Client: The target is a phage tail protein from Microbacteriaceae: MSGRISLLVSRDMRVLVEAVRSLDPEVRKQLRAHTKQVAQPLWKDELAQHTGTRLQNRVLTDTARVSVTDMQITLKTAQVGKVSSGAKASQLAGPAEFGMSPSKTVTQRSRRGRQYTRRMGNVFGPPRRKGYVFFPTVRAAIPRVASLWWQTAYRTIAETIEKAGN

The starting minibinder is: SELKKILKKMKKARELYEEVLDAYEKGDDVDYDKYIEKAEKLKKETEDYEKKDGKYGKLLGDMMDFLLEMIKMMKEMQQ

Computed backbone of the complex, before any changes:
């Protein structure tokens, strides 16, 4: 699991973005910048609402990022970052999101290099096919981020038209 | 002016989207087909602007298509 989804999967959203791009380069620049500025805290807040454990928070929520280009808005988690043990968030995203069998063991290395086996299922929670945090959050977040984009586009276009009328 | 009328329609479209979003977030038993019909009616009202005011009229049309797609997506995700 890579912990990302693009909001421009929709063809109609892409068409709207392209139409705005053709009107005024400054409108396009402002739309991109403002969308990123507001979408990042929205994405993080939505993830936090679905976060139930400290591990989920560290791996999936604290690593929340939004990337905005002319063609897409991407909601991301777990692309960067480490937990206190030194494990990368990207390596833990799968089990943090989908859980792990309580009986499953993993091999770990201590700080002194000693190899040992431990049960990790309690840390991640039981298996959950629909996911704990990221995928439930995507269902809640997509319409809200789209609303944000719409509001930003509307305001920017209205300001542009108002200036042209003066 | 025509631009002011286009902005008013854009505002109505935004308000409809926000109404649907609020219902979606509450998780109520929402009649999404009713909202789709409202959006289609609004889109029909905007078709003349696409002919009269090149870029802004076409942009309004694109916003109507986006509105319809988002309502349909919210319907699909609730089910």
């Amino acid at each position: 699991m890579s912990g990302r989804i693009s909001l421009l999967v929709s063809r109609d959203m892409r068409v709207l973005v392209e139409a705005v791009r053709s009107l005024d380069p400054e409108v396009r620049k402002q739309l991109r910048a403002h969308t990123k500025q507001v979408a990042q805290p929205l994405w993080k807040d939505e993830l936090a609402q679905h976060t139930g454990t400290r591990l989920q928070n560290r791996v999936l929520t604290d690593t929340a990022r939004v990337s905005v280009t002319d063609m897409q808005i991407t909601l991301k988690t777990a692309q960067v970052g480490k937990v206190s043990s030194g494990a990368k968030a990207s390596q833990l995203a799968g089990p943090a999101e989908f859980g792990m069998s309580p009986s499953k063991t993993v091999t770990q290395r201590s700080r002194r290099g000693r190899q040992y086996t431990r049960r990790m299922g309690n840390v991640f929670g039981p298996p959950r096919r629909k996911g704990y945090v990221f995928f439930p959050t995507v269902r809640a977040a997509i319409p809200r981020v789209a609303s944000l984009w719409w509001q930003t586009a509307y305001r920017t276009i209205a300001e542009t038209i108002e200036k042209a009328g003066n | 002016s025509e631009l002011k009328k286009i902005l008013k329609k854009m505002k109505k479209a935004r308000e409809l989207y926000e109404e649907v979003l609020d219902a979606y977030e509450k998780g109520d038993d929402v009649d999404y087909d009713k909202y789709i019909e409202k959006a289609e009616k609004l889109k029909k009202e905007t078709e003349d602007y696409e002919k009269k005011d090149g870029k802004y009229g076409k942009l309004l049309g694109d916003m109507m298509d986006f509105l319809l797609e988002m309502i349909k997506m919210m319907k699909e995700m609730q089910q």

Consultant: All structures and outcomes here are computed predictions, and real binding may differ.

Client: What do the binder replacements E18->Q and E69->Y do?

Consultant: E18 hydrogen-bonds to target S147, and E69 lies against the like-charged target D12. The trial is computed to be neutral, so the starting design remains the template, our best so far. Q18 keeps the bond and Y69 gains one to D12. Relieving that repulsion apparently achieves little here.

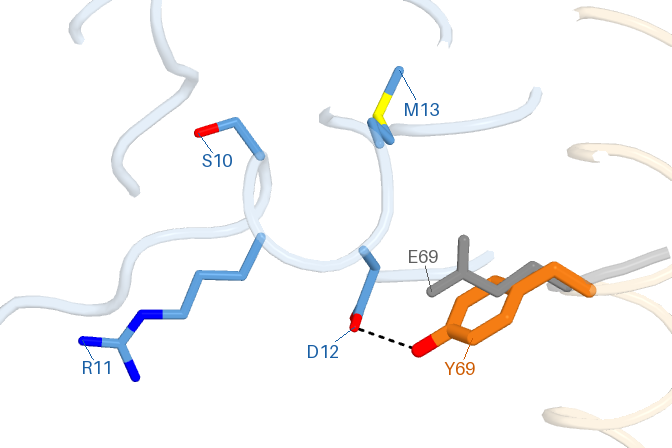
E69->Y near target D12 and M13, with the old side chain gray, the new one orange and target residues blue. Only one of the repeated predictions is pictured each time, with dashes for its possible hydrogen bonds; only those that persist from model to model count as bonds in the text.

Client: What about R14->N?

Consultant: R14, in the binder's first helix, rests on target W150 and Y154. The replacement is computed to be favorable and enters the template. N14 hydrogen-bonds to W150 and still touches Y154, while binder Y17 gains contact with W150. A shorter side chain probably fits better beside these rings.

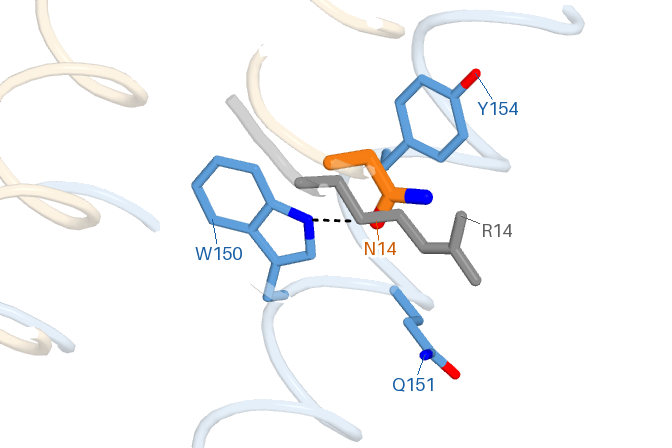
R14->N with target W150, Q151 and Y154.

Client: And N14->V with M73->S?

Consultant: N14 holds that bond to W150, and M73, in the third helix, touches target I142. Together they are computed to make little difference, and neither is kept. V14 packs against target W150 and Q151, while S73 has no lasting contact. Compactness at 14 may matter more than the bond.

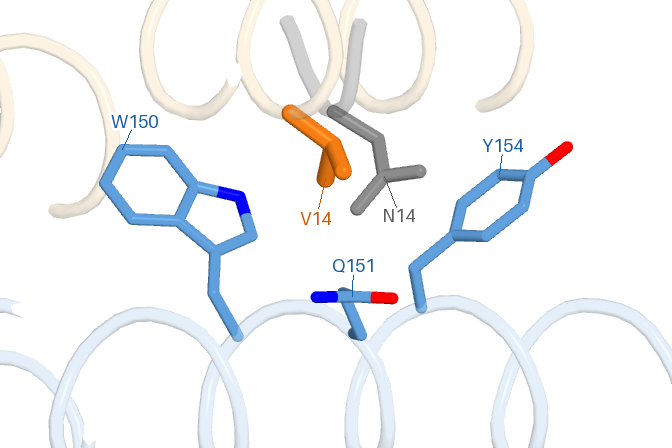
N14->V with target W150, Q151 and Y154.

Client: How does L67->F fare?

Consultant: L67 leans on target W150. This one is computed to be unfavorable and is dropped. F67 touches the same residue, and binder E69 loses contact with target D12. The ring may be too bulky, though the contacts do not show why.

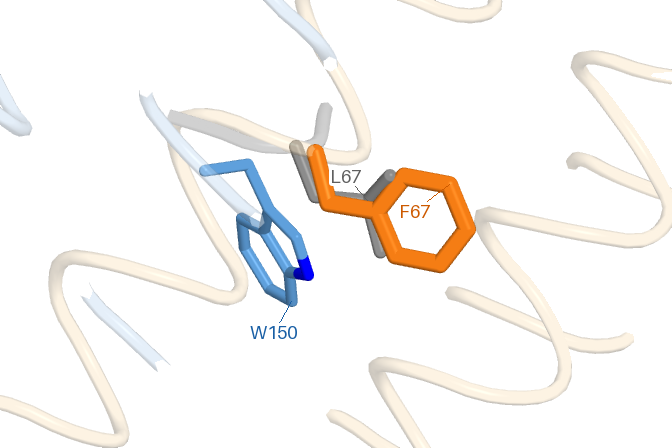
L67->F against target W150.

Client: Suppose we make Y24->F and L59->A.

Consultant: Y24 touches target R139 and P143, hydrogen-bonding to the R139 backbone. L59 meets target A19, L23 and I157. The computed effect is neutral, leaving the template unchanged. F24 keeps only P143, and A59 just grazes A19 and I157, so both the hydroxyl and the leucine's bulk look dispensable.

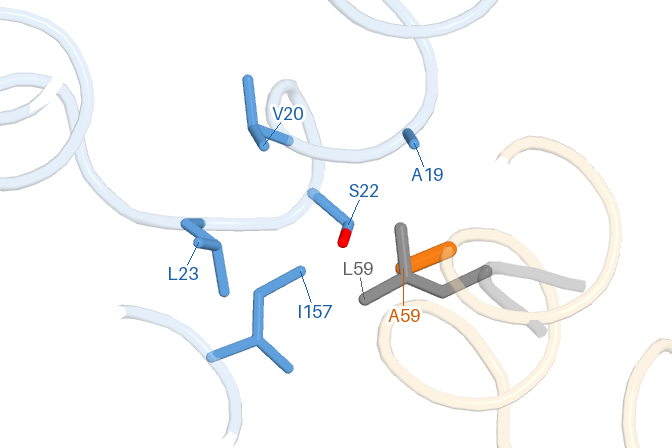
L59->A among target A19, L23 and I157.

Client: What happens with K11->R and Y24->G?

Consultant: K11 only brushes target Y154, while Y24 lies on R139 and P143. The pair is computed to be unfavorable and is set aside. R11 gains a salt bridge to target E162, but G24 has no steady contact. Since phenylalanine was tolerated, losing the ring is a plausible cause, as is glycine's tendency to loosen helices.

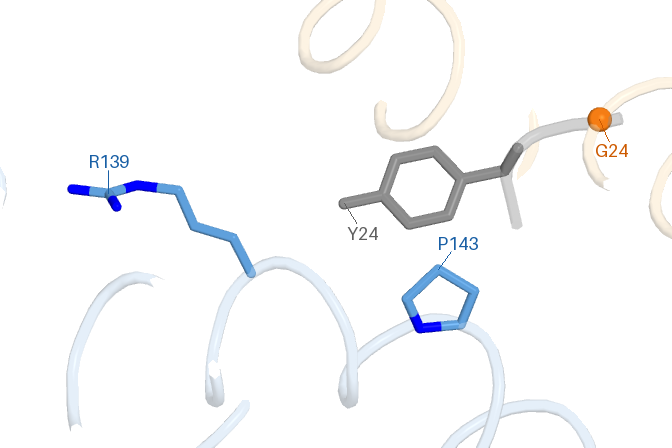
Y24->G with target R139 and P143.

Client: How about E69->A with M74->Y?

Consultant: E69 sits by target D12, and M74 touches target P143. This trial is computed to be favorable, and both replacements join the template. The binder shifts, with A69 against target V15 and L16 and Y74 on P143. A small nonpolar residue may let the third helix settle differently, but the credit cannot be divided.

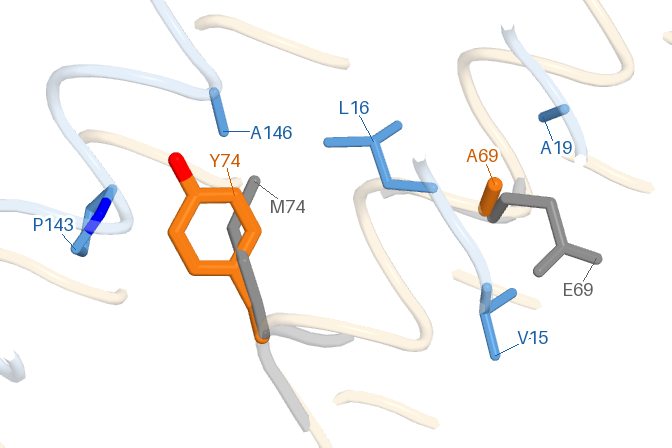
E69->A and M74->Y with target V15, L16 and P143, the old binder laid onto the new pose.

Client: And L7->K with M10->I?

Consultant: L7 touches target A158, I161 and E162, and M10 touches target Y154 and I157. They are computed to be about neutral, so the template stands. K7 forms a salt bridge with E162 but loses A158, and I10 keeps only Y154. The charge pair perhaps offsets the lost packing.

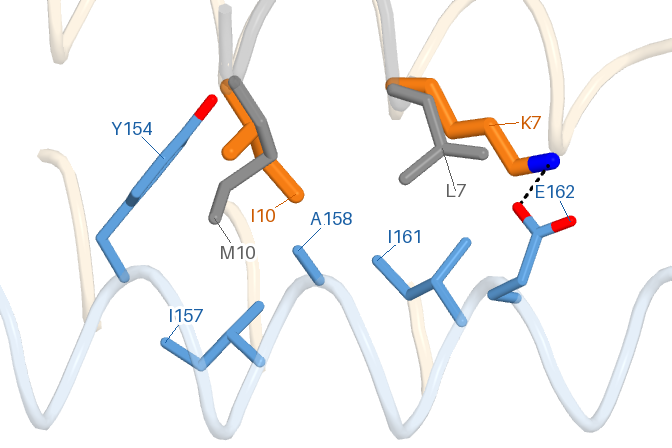
L7->K and M10->I with target Y154, I157, A158, I161 and E162.

Client: What do L21->Q and M77->I bring?

Consultant: L21 hardly reaches target S147, and M77 rests on target I142. No real change is computed, and neither is adopted. Q21 stays marginal and I77 moves to target P143, which suggests these edge positions are forgiving.

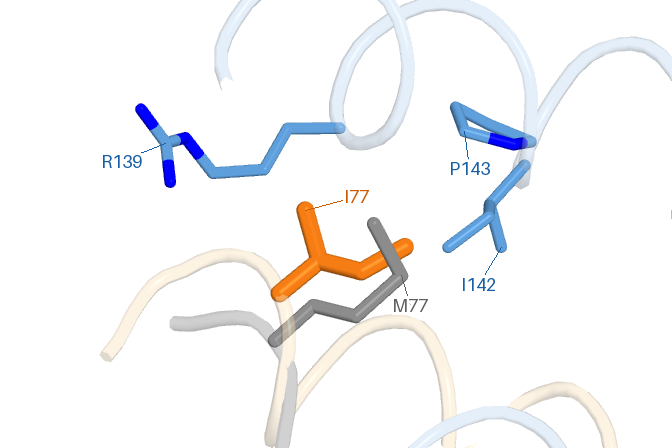
M77->I near target R139, I142 and P143.

Client: What if F66->I accompanies M70->I?

Consultant: F66 nestles among target L16, V20, L23, W149, W150 and A153, while M70 meets L16, A146 and W150. The outcome is computed to be neutral, and the template holds. I66 retains V20, L23 and W150, and I70 retains L16 and W150. Smaller hydrophobic side chains seem sufficient.

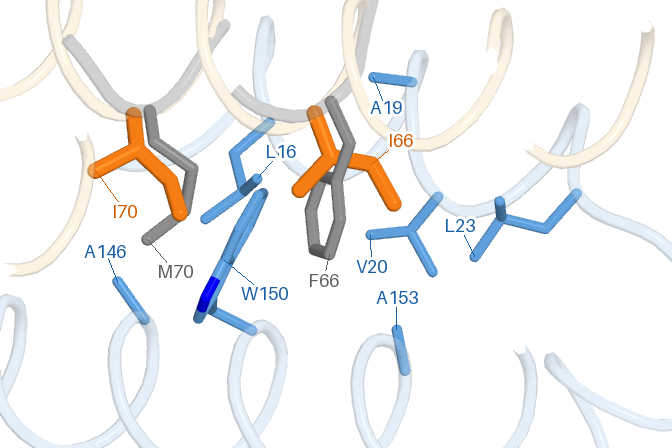
F66->I and M70->I with target L16, V20, L23, A146 and W150.

Client: How do N14->K and L59->V compare?

Consultant: N14 bonds to target W150, and L59 now touches target D24 and I157. Computed to be strongly unfavorable, the pair is rejected. The binder moves, K14 trades the W150 bond for contact with target Q151, and V59 meets target A19 and L23. Since alanine was tolerated at 59 in an earlier template, the long lysine is the likelier cause.

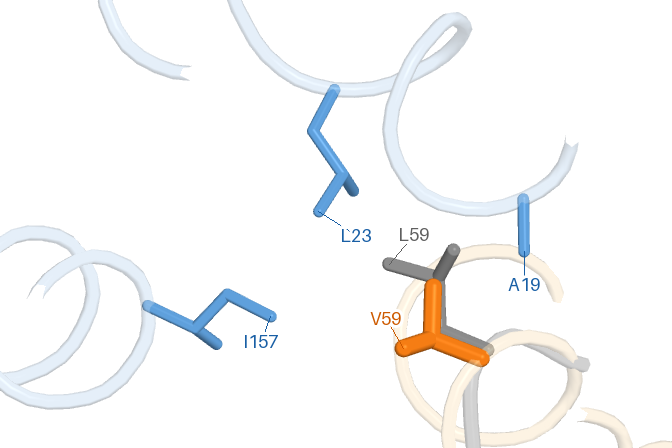
L59->V with target A19, L23 and I157, the old binder laid onto the new pose.

Client: What does A69->W do?

Consultant: A69 tucks against target V15 and L16. The replacement is computed to be highly unfavorable, so alanine stays. W69 lies on target D12 and A146 instead, and binder L3 and Y56 lose target A164. Tyrosine was tolerated here before the binder shifted, but the present arrangement probably lacks room for a large ring.

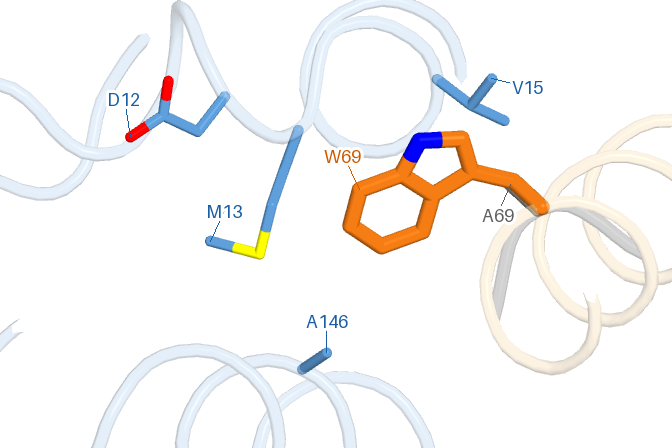
A69->W with target D12, V15 and A146, the old binder laid onto the new pose.

Client: And N14->Y with D62->V?

Consultant: N14 sits by target W150 and Y154, while D62 skims target S22, L23 and D24. This combination is computed to be very unfavorable and is discarded. The binder's placement becomes too uncertain to read contacts from. Crowding at 14 would fit the earlier trials, but V62 could contribute.

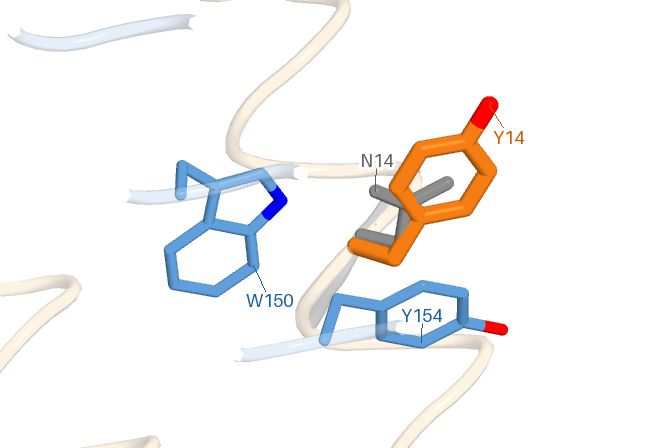
N14->Y with target W150 and Y154, the variant laid onto the earlier design's pose.

Client: What about N14->E with F66->Y?

Consultant: N14 bonds to target W150, and F66 fills the hydrophobic patch around target L16, V20 and W150. A strongly unfavorable result is computed, and the template is retained. The binder shifts, E14 bonds to target Q151 instead, and Y66 meets target M13, L16 and A146. Either a longer, charged residue at 14 or a hydroxyl in that patch could be responsible.

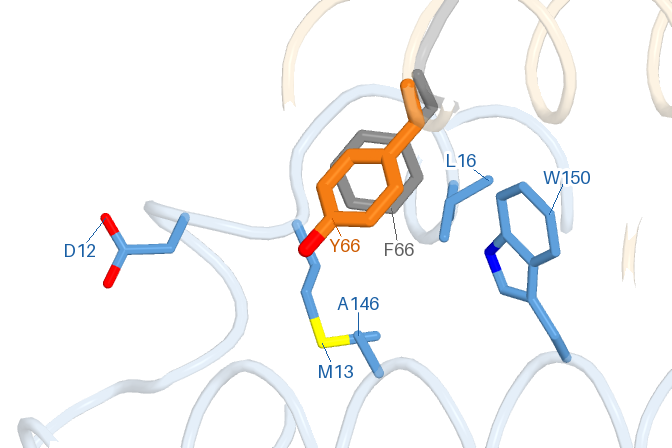
F66->Y with target M13, L16, A146 and W150, the old binder laid onto the new pose.

Client: How does L67->F do on the current template?

Consultant: L67 still touches target W150. The replacement is again computed to be unfavorable and is left out. F67 keeps that contact, but binder L59 loses target D24 and binder F66 loses target L23. The extra bulk may disturb its neighbors.

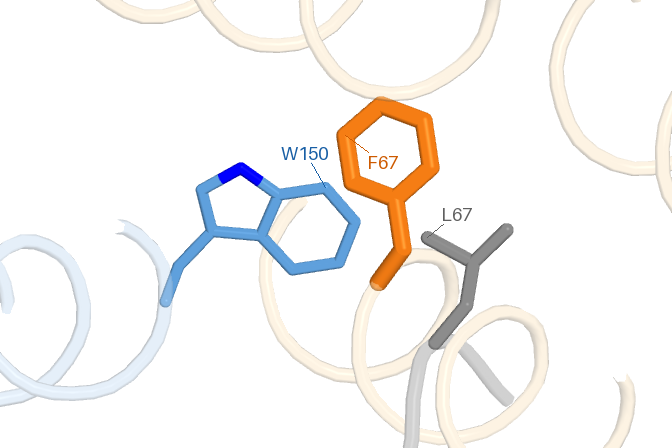
L67->F beside target W150.

Client: And M10->K with Y17->R?

Consultant: M10 touches target Y154 and I157. Y17 lies on target W150 and hydrogen-bonds to the side chain and backbone of target S147. The trial is computed to be markedly unfavorable, so neither carries forward. K10 trades I157 for target A158, while R17 keeps W150 and one S147 bond and reaches target Q151. Two new charges probably suit this largely nonpolar surface poorly.

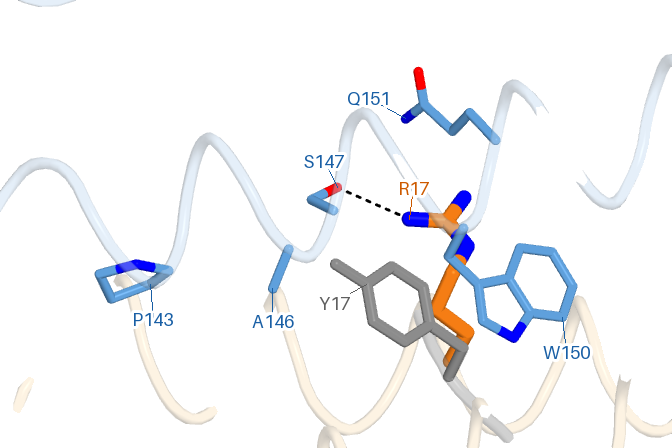
Y17->R with target S147, W150 and Q151.

Client: What comes of L59->H and E76->S?

Consultant: L59 touches target D24 and I157, and E76 just brushes target V15. The pair is computed to be favorable and enters the template. H59 keeps both contacts, and S76 hydrogen-bonds to target D12. Histidine may suit a partly polar site, and serine removes a negative charge near D12, but neither is tested alone.

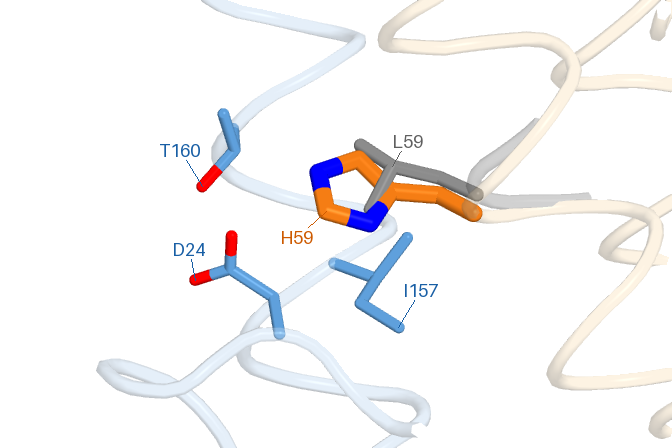
L59->H with target D24, I157 and T160.

Client: Which design is best overall?

Consultant: The one carrying R14->N, E69->A, M74->Y, L59->H and E76->S, computed to be far more favorable than the start, with a confidently predicted interface: SELKKILKKMKKANELYEEVLDAYEKGDDVDYDKYIEKAEKLKKETEDYEKKDGKYGKHLGDMMDFLLAMIKMYKSMQQ

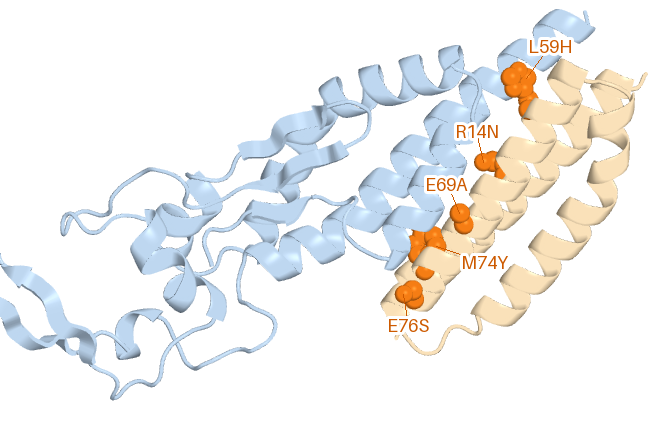
The final complex, with the target pale blue, the binder pale orange and the side chains that differ from the start as orange spheres.

Client: So what does this target want from a binder?

Consultant: The predictions favor two helices covering a mostly hydrophobic surface centered on target W150. Binder M63, F66, L67 and M70 supply nonpolar packing there, with isoleucine tolerated at 66 and 70. Binder Y17 adds a ring and a bond to target S147, and position 14 prefers a compact residue, with asparagine best supported.

Further out, the best design has nonpolar binder L7 and M10 along target Y154 to I161, binder rings at 24 and 74 on target P143, and a small A69 against target V15 and L16. Polar binder H59 and S76 meet the acidic target D24 and D12.

The predictions argue against extra bulk at binder 67 and, in the final arrangement, at 69. Less certainly, since these came in pairs, they disfavor long or bulky residues at 14, glycine at 24, tyrosine at 66, and positive charges at 10 and 17.